# Designing an antibody against a heavy-metal-associated domain

How can an antibody shield a tryptophan from water while satisfying the charged side chains and backbone groups around it? That is the problem posed by this site on a heavy-metal-associated domain-containing protein from Bacillaceae.

Target sequence: METRKISIVNLASQEDAEKVKQVLRDVWGIRGVDINVDKREAIVSFDAKAASFIDFQQAIADCGYQLENPEGDIKQDEF

Starting antibody Fv: VH: QVQLVQSGAEVKKPGASVKVSCKASGYTSTSRIVHWVRQAPGQGLEWMGYITLTTGRTKYNEKFKGKATMTSDTSASTAYMELSSLRSDDTAVYYCARNEQEQYYFHYWGQGTTVTVSS VL: DIVMTQSPSTLSASVGDRVTITCKASQSVDNYLAWYQQKPGKAPKLLISDATTLQSGVPSRFSGSGSGTEFTLTISSLQPDDFATYFCQQSSDAVVTFGQGTKLEIK

Predicted starting complex, target first:
Amino acid sequence: METRKISIVNLASQEDAEKVKQVLRDVWGIRGVDINVDKREAIVSFDAKAASFIDFQQAIADCGYQLENPEGDIKQDEF
Amino acid sequence: QVQLVQSGAEVKKPGASVKVSCKASGYTSTSRIVHWVRQAPGQGLEWMGYITLTTGRTKYNEKFKGKATMTSDTSASTAYMELSSLRSDDTAVYYCARNEQEQYYFHYWGQGTTVTVSS
Amino acid sequence: DIVMTQSPSTLSASVGDRVTITCKASQSVDNYLAWYQQKPGKAPKLLISDATTLQSGVPSRFSGSGSGTEFTLTISSLQPDDFATYFCQQSSDAVVTFGQGTKLEIK
């Protein structure tokens, strides 16, 4: 079990938070998700054997959200 | 409440391709991940991988990379799996399955699609 | 890949018997283990999740136990409807794997 923080540049609204939360809850290995819009952060708790941190970062990026200082090789569009 | 309805049985010749569909309904407590599981005649179950319907994100069992291609049609709530370059040992029942959110077991199964590859 | 080995491969028993099926993992899967029942021509049905949690609608004569590398499925009093093949499944890592199955035949 790992708990990690993902910083999301364009997380601006509760609508964004709900979209990001649903995307993260659909990643295999997820155990818990908390979104803080004010801090522009997602907190993920997951099974490290079943998923890697990059999987959660990539899922957010695939939905069009820009990550701040991502770890690993993440494919995302520039703002 | 949740239903997974798969496309009908297929009979194919070696070298052909086949595309199996899985239409999902009932999104309340279920994840949007669709898994594919195969069962060769008289054999056990093999997990092939998954696709997330809303994003198209895939994860493949390495054993099936190059054989299986998973796609989705989000507007139709439908997952697809295409098997290429069919051989006789691809003869099997192919199931789609779904898990409850944040749970990692197959709570819901399609009825299965029998693919028969014979010359 | 985590190899799941079931025993026995085939089990014959009479109605009313207590039946135990074992599943061994090649490495620890913690409690990330499920049991499925499959009848001929049908999709598998989830019986037990997280090693011990009985699914809704599954008769209380079914129970699961174990953790780590060794798990059991128990049917406390075998019924005619329990004739089926049973599979264990682990989901502790990125590759989901199943046991090879145990065919339960009613004498």

Every structure here, and every gain, loss or tie, is computed rather than measured. HC and LC mark the antibody's heavy and light chains, and residues without a prefix belong to the target. Numbering is sequential along each chain.

At the start, HC I33, HC H35, HC Y50, HC N99, HC Y104 and LC V96 surround W28, with salt bridges to R25 and D55 nearby. Each step modifies the incumbent, the best design so far.

## Step 1: HC R32K

Does HC R32K enhance affinity over the incumbent?

Prediction: No, it is comparable.

In CDR-H1, either basic residue lies against D26 and hydrogen-bonds to it through the backbone, which may explain the tie. HC Q101 adds a hydrogen bond to D26, but the starting design stays.

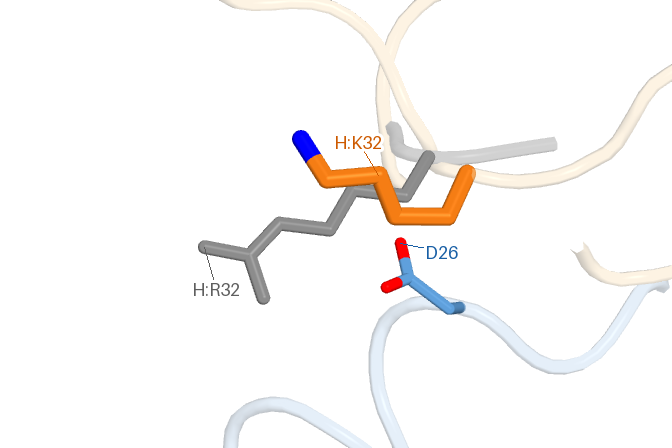
HC R32K beside D26, with the old side chain gray, the new one orange and the target blue. In every panel, a dashed line is a polar contact in that particular model; some don't hold up in repeat predictions, and the text doesn't count them.

## Step 2: HC N99W

Does HC N99W leave binding intact?

Prediction: No, it impairs binding.

The CDR-H3 asparagine rests against W28. Its much larger replacement cannot be placed reliably, so crowding is only a guess. Asparagine stays.

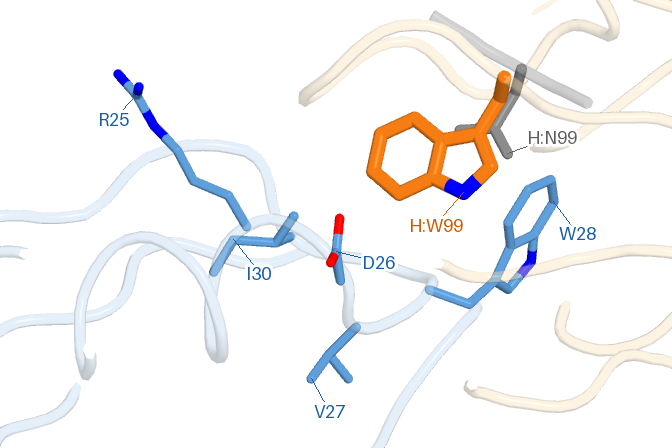
HC N99W with target R25, D26, V27, W28 and I30.

## Step 3: HC Y104N + LC A94I + LC V96P

Claim: this variant and the incumbent bind about equally. True or false?

Prediction: False; the variant binds far better.

In CDR-H3, HC Y104 spans W28 through R31 and hydrogen-bonds to the I30 backbone. Asparagine keeps the W28 contact and bonds to the G29 backbone instead. In CDR-L3, LC I94 retains the backbone pairing with K49, adding a backbone hydrogen bond to W28 and contact with A50, while LC P96 remains against W28.

HC F106 now meets W28 too, and HC Q101 and LC S91 gain hydrogen bonds to D26 and R31, respectively. The loops may fit more closely around the tryptophan, though this step cannot apportion credit. All three substitutions carry forward.

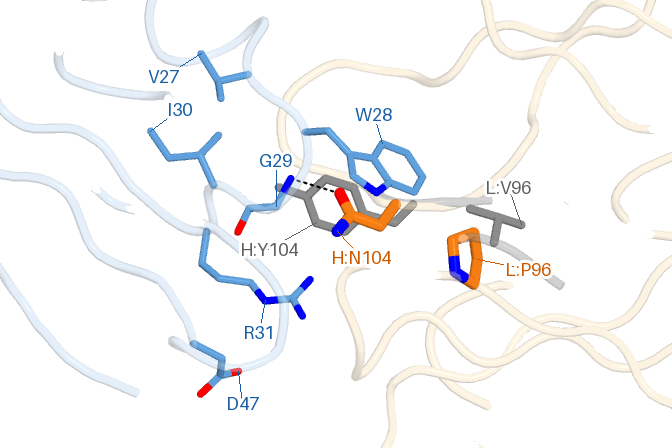
HC Y104N + LC V96P with target V27 through R31 and D47.

## Step 4: HC Q101V + HC F106M + LC S92E

Does this variant show enhanced affinity?

Prediction: No, diminished.

HC V101 still touches R25 but cannot reproduce glutamine's hydrogen bonds to Q22 and D26. HC M106 preserves contact with W28. LC E92 engages K49 and A50 more than serine does, yet brings negative charge near D47. Lost bonds or repulsion could be responsible, and the set is dropped.

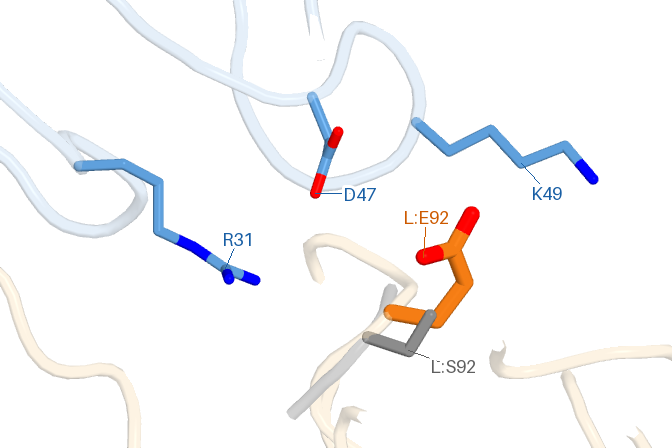
LC S92E with target R31, D47 and K49.

## Step 5: HC R32K + HC H35I + HC E102D

Do these substitutions leave binding intact?

Prediction: No, they impair it.

Each position keeps its partner: D26, W28 and R25, respectively. The shorter HC D102 retains the R25 salt bridge but shifts its packing to R31. Elsewhere, HC Q101 and LC S91 lose hydrogen bonds. No single cause is isolated, and the incumbent stands.

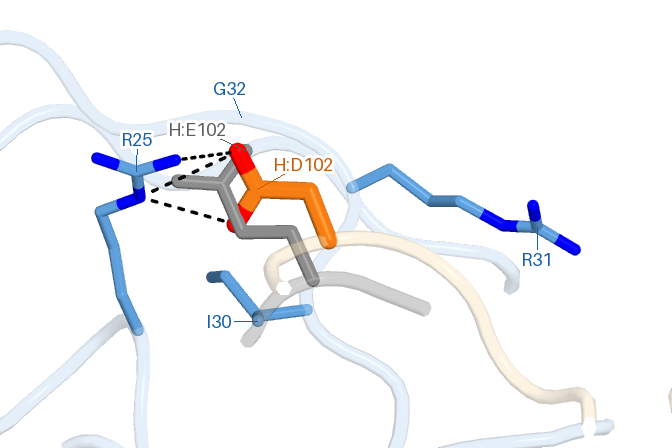
HC E102D with target R25, I30, R31 and G32.

## Step 6: HC N104Y + HC F106V + LC Y32Q

Claim: this variant binds about as well as the incumbent. True or false?

Prediction: False; it binds worse.

HC Y104 touches G29 and R31 but gives up asparagine's W28 contact and G29 hydrogen bond. The smaller HC V106 leaves W28, and LC Q32 in CDR-L1 only grazes R31, where tyrosine rests firmly. The loss may be shared among them; none is kept.

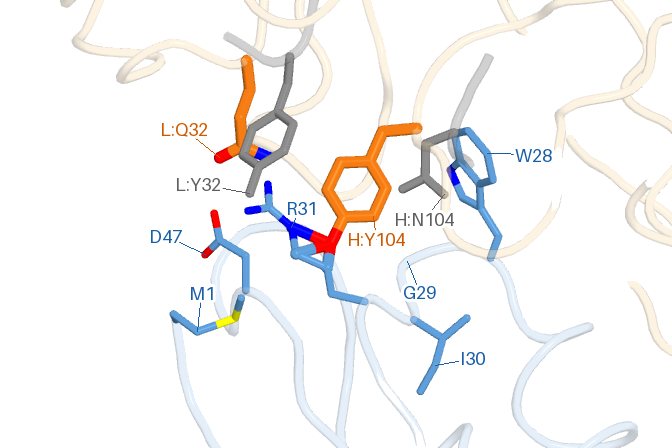
HC N104Y + LC Y32Q with target W28, G29, R31 and D47.

## Step 7: LC D93S

Does LC D93S enhance affinity?

Prediction: No, it is comparable.

Aspartate and serine both merely brush K49 and A50, suggesting that this CDR-L3 charge contributes little. Aspartate stays.

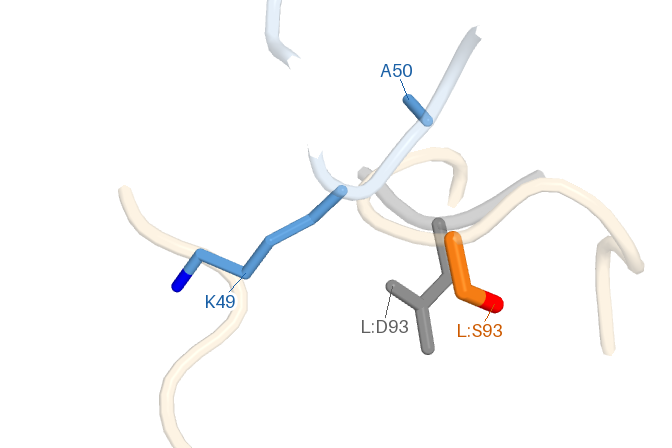
LC D93S with target K49 and A50.

## Step 8: HC T30V

Does HC T30V leave binding intact?

Prediction: Yes, and it improves it.

Both residues sit at the fringe of D26, but neighbouring HC S31 gains a hydrogen bond to the D26 backbone. Replacing a hydroxyl with a methyl may help indirectly by adjusting CDR-H1. Valine carries forward.

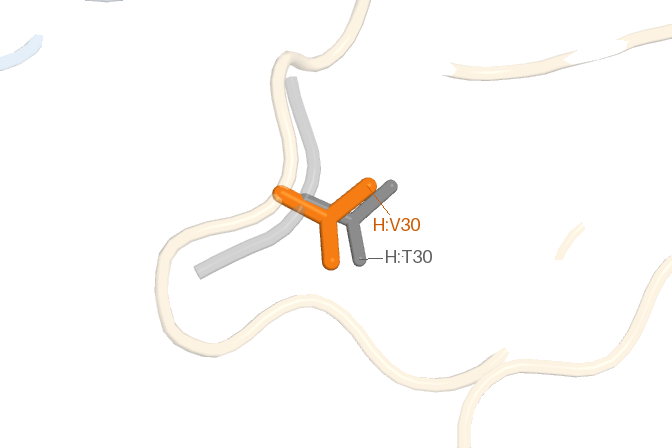
Close-up of HC T30V, with no target residue near enough to draw.

## Step 9: LC D93Y

Claim: the LC D93Y variant and the incumbent bind about equally. True or false?

Prediction: True, about equally.

Tyrosine lies against K49, which aspartate hardly reaches. The added contact brings no clear benefit, and the substitution is set aside.

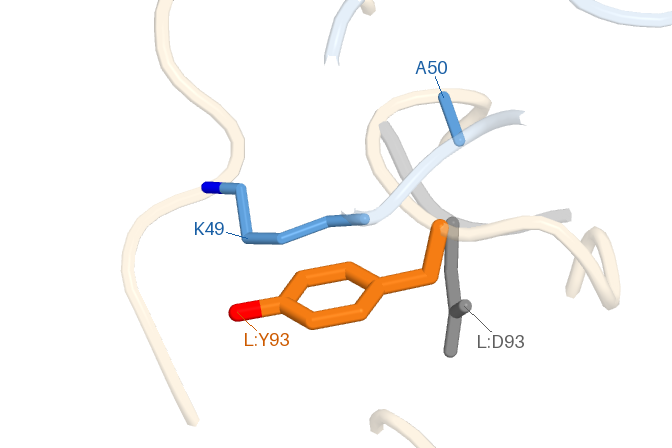
LC D93Y with target K49 and A50.

## Step 10: HC R32K

Does HC R32K enhance affinity in the current incumbent?

Prediction: No, it is comparable.

Arginine now forms a salt bridge with D26. Lysine loses it but keeps the packing and backbone hydrogen bond, so the bridge appears dispensable. Arginine remains.

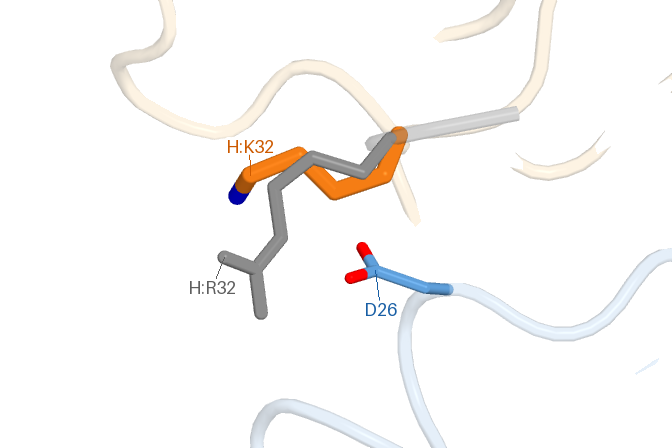
HC R32K with target D26.

## Step 11: HC N104Y

Does HC N104Y alone leave binding intact?

Prediction: No, it severely impairs binding.

Tyrosine leans on R31, abandoning both W28 and the G29 hydrogen bond. HC S31 and HC Q101 also lose their bonds to D26. This isolated reversal suggests that the compact amide matters to the gain in step 3. Asparagine stays.

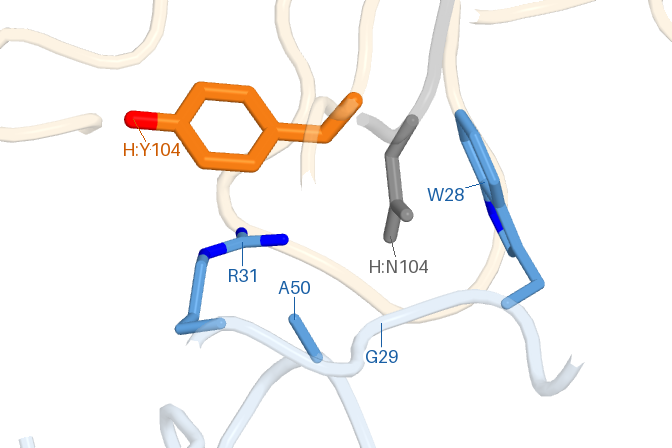
HC N104Y with target W28, G29, R31 and A50.

## Step 12: HC I33L

Claim: the HC I33L variant and the incumbent bind about equally. True or false?

Prediction: False; the variant binds better.

In CDR-H1, isoleucine touches V27 and W28, whereas leucine touches only W28. Elsewhere, LC D30 no longer sits close to the like-charged D47. Leucine's branching may suit the tryptophan ring, but the contacts do not clearly explain the gain. Leucine carries forward.

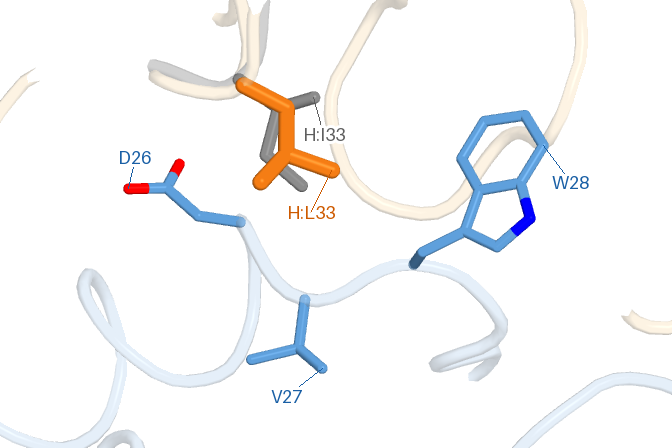
HC I33L with target D26, V27 and W28.

## Step 13: HC Q101K

Does HC Q101K enhance affinity?

Prediction: No, it is comparable.

Glutamine hydrogen-bonds to Q22, R25 and D26 on a target helix. Lysine exchanges that network for a D26 salt bridge while staying against R25, apparently an even trade. Glutamine is retained.

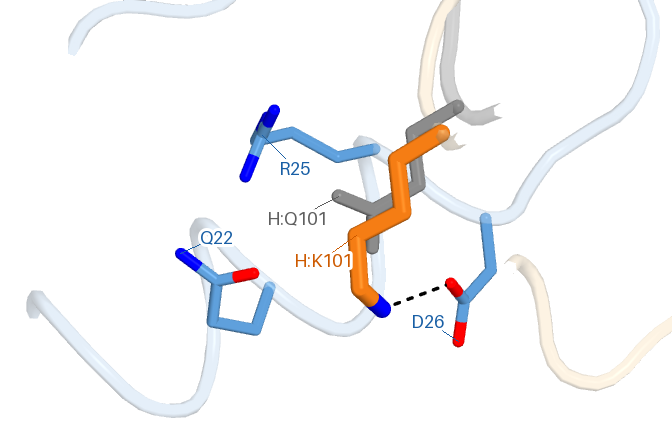
HC Q101K with target Q22, R25 and D26.

## Step 14: HC R57Y

Does HC R57Y leave binding intact?

Prediction: No, it greatly weakens binding.

This CDR-H2 arginine lies along Q58 and forms a salt bridge with D62, despite nearby K75. Tyrosine offers a hydrogen bond to D55 instead, probably too little to replace the charge pair and packing. Arginine stays.

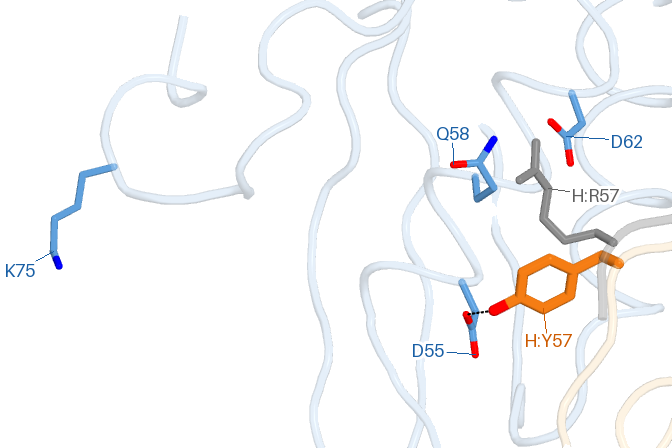
HC R57Y with target D55, Q58, D62 and K75.

## Step 15: HC N104V

Claim: the HC N104V variant matches the incumbent. True or false?

Prediction: False; it binds worse.

Valine fits against W28 and G29, but its side chain cannot hydrogen-bond. The backbone bonds from LC S91 to R31 and LC I94 to W28 also disappear, and new R31 contacts, including a salt bridge from LC D50, seem not to compensate. Small size alone looks insufficient, so asparagine remains.

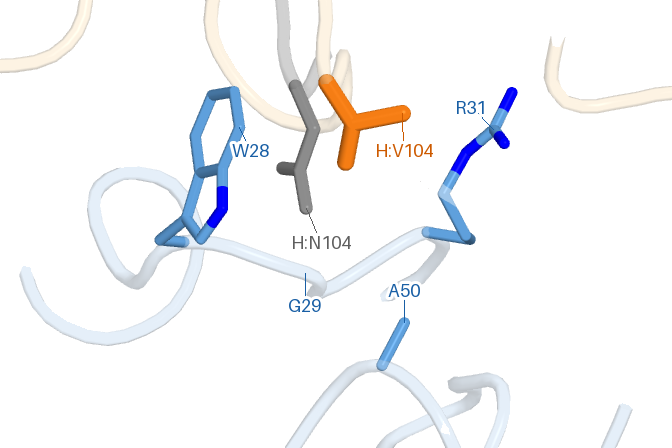
HC N104V with target W28, G29, R31 and A50.

## Step 16: HC N104F

Does HC N104F enhance affinity?

Prediction: No, it diminishes it.

Phenylalanine covers W28, G29 and R31, yet loses the G29 hydrogen bond and the same LC backbone bonds as valine. Nonpolar contact again seems a poor substitute for the amide. The incumbent holds.

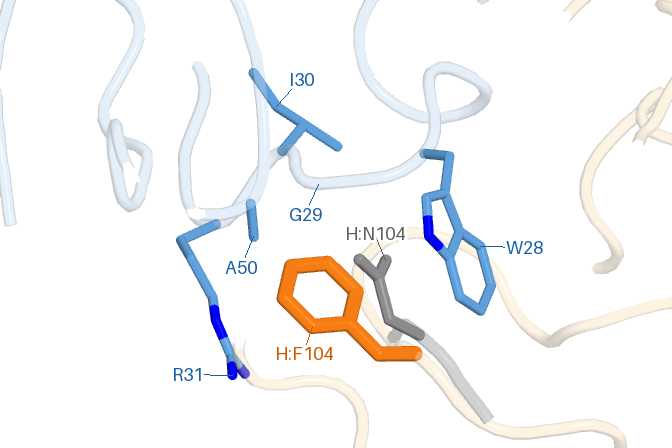
HC N104F with target W28 through R31 and A50.

## Step 17: LC S28R

Does LC S28R leave binding intact?

Prediction: Yes, essentially untouched.

The CDR-L1 serine makes no consistent target contact, and arginine only skims K49. The position is probably too peripheral to matter much. Serine stays.

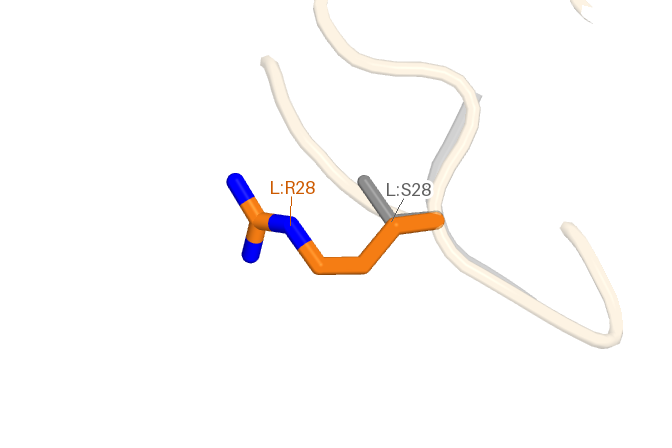
Close-up of LC S28R, with no target residue near enough to draw.

## Step 18: HC L33I + HC H35I + LC D93L

Claim: this variant and the incumbent bind about equally. True or false?

Prediction: False; the variant binds worse.

Both isoleucines maintain contact with W28, and LC L93 reaches K49, but HC S31 and HC E102 lose hydrogen bonds to the D26 and R25 backbones. Undoing step 12 plausibly contributes, though the effects cannot be separated. None is kept.

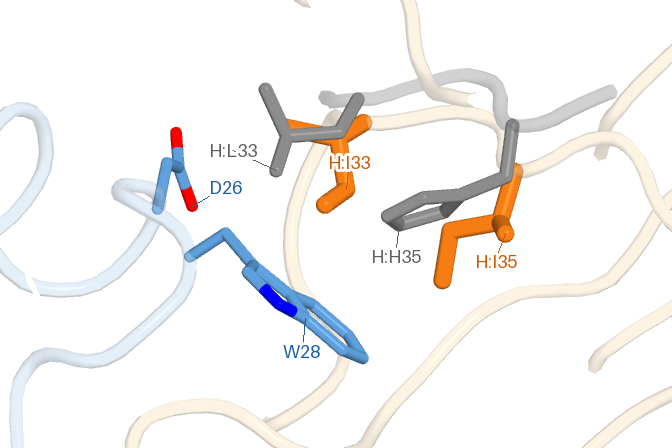
HC L33I + HC H35I with target D26 and W28.

## What this target wants

The best design carries HC T30V + HC I33L + HC Y104N + LC A94I + LC V96P. It has a confidently modelled interface and is predicted to bind far better than the start.

Final sequence: VH: QVQLVQSGAEVKKPGASVKVSCKASGYTSVSRLVHWVRQAPGQGLEWMGYITLTTGRTKYNEKFKGKATMTSDTSASTAYMELSSLRSDDTAVYYCARNEQEQNYFHYWGQGTTVTVSS VL: DIVMTQSPSTLSASVGDRVTITCKASQSVDNYLAWYQQKPGKAPKLLISDATTLQSGVPSRFSGSGSGTEFTLTISSLQPDDFATYFCQQSSDIVPTFGQGTKLEIK

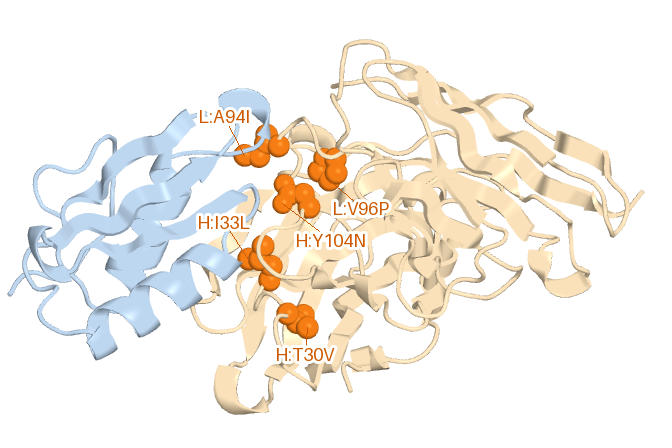
The final complex, with the target pale blue, the binder pale orange and substituted side chains as orange spheres.

The predictions favor enclosing W28 with HC L33, HC H35, HC Y50, HC N99, HC N104, HC F106 and LC P96, while bonding to the nearby backbone. Single substitutions support a compact amide at HC 104 to reach G29, leucine over isoleucine at HC 33, and valine at HC 30. LC I94 and LC P96 are supported only as part of a group.

Around this core, they favor a long, positive side chain at HC 57 facing D62. Salt bridges from HC K59 to D55 and HC E102 to R25 persist, though neither is tested alone. HC 32 and HC 101 tolerate lysine near D26, and LC 28 and LC 93 look permissive.

They disfavor aromatic or nonpolar replacements at HC 104, tryptophan at HC 99 and tyrosine at HC 57. Isoleucine at HC 35 and an added acid near D47 are suspect, but appear only in combinations.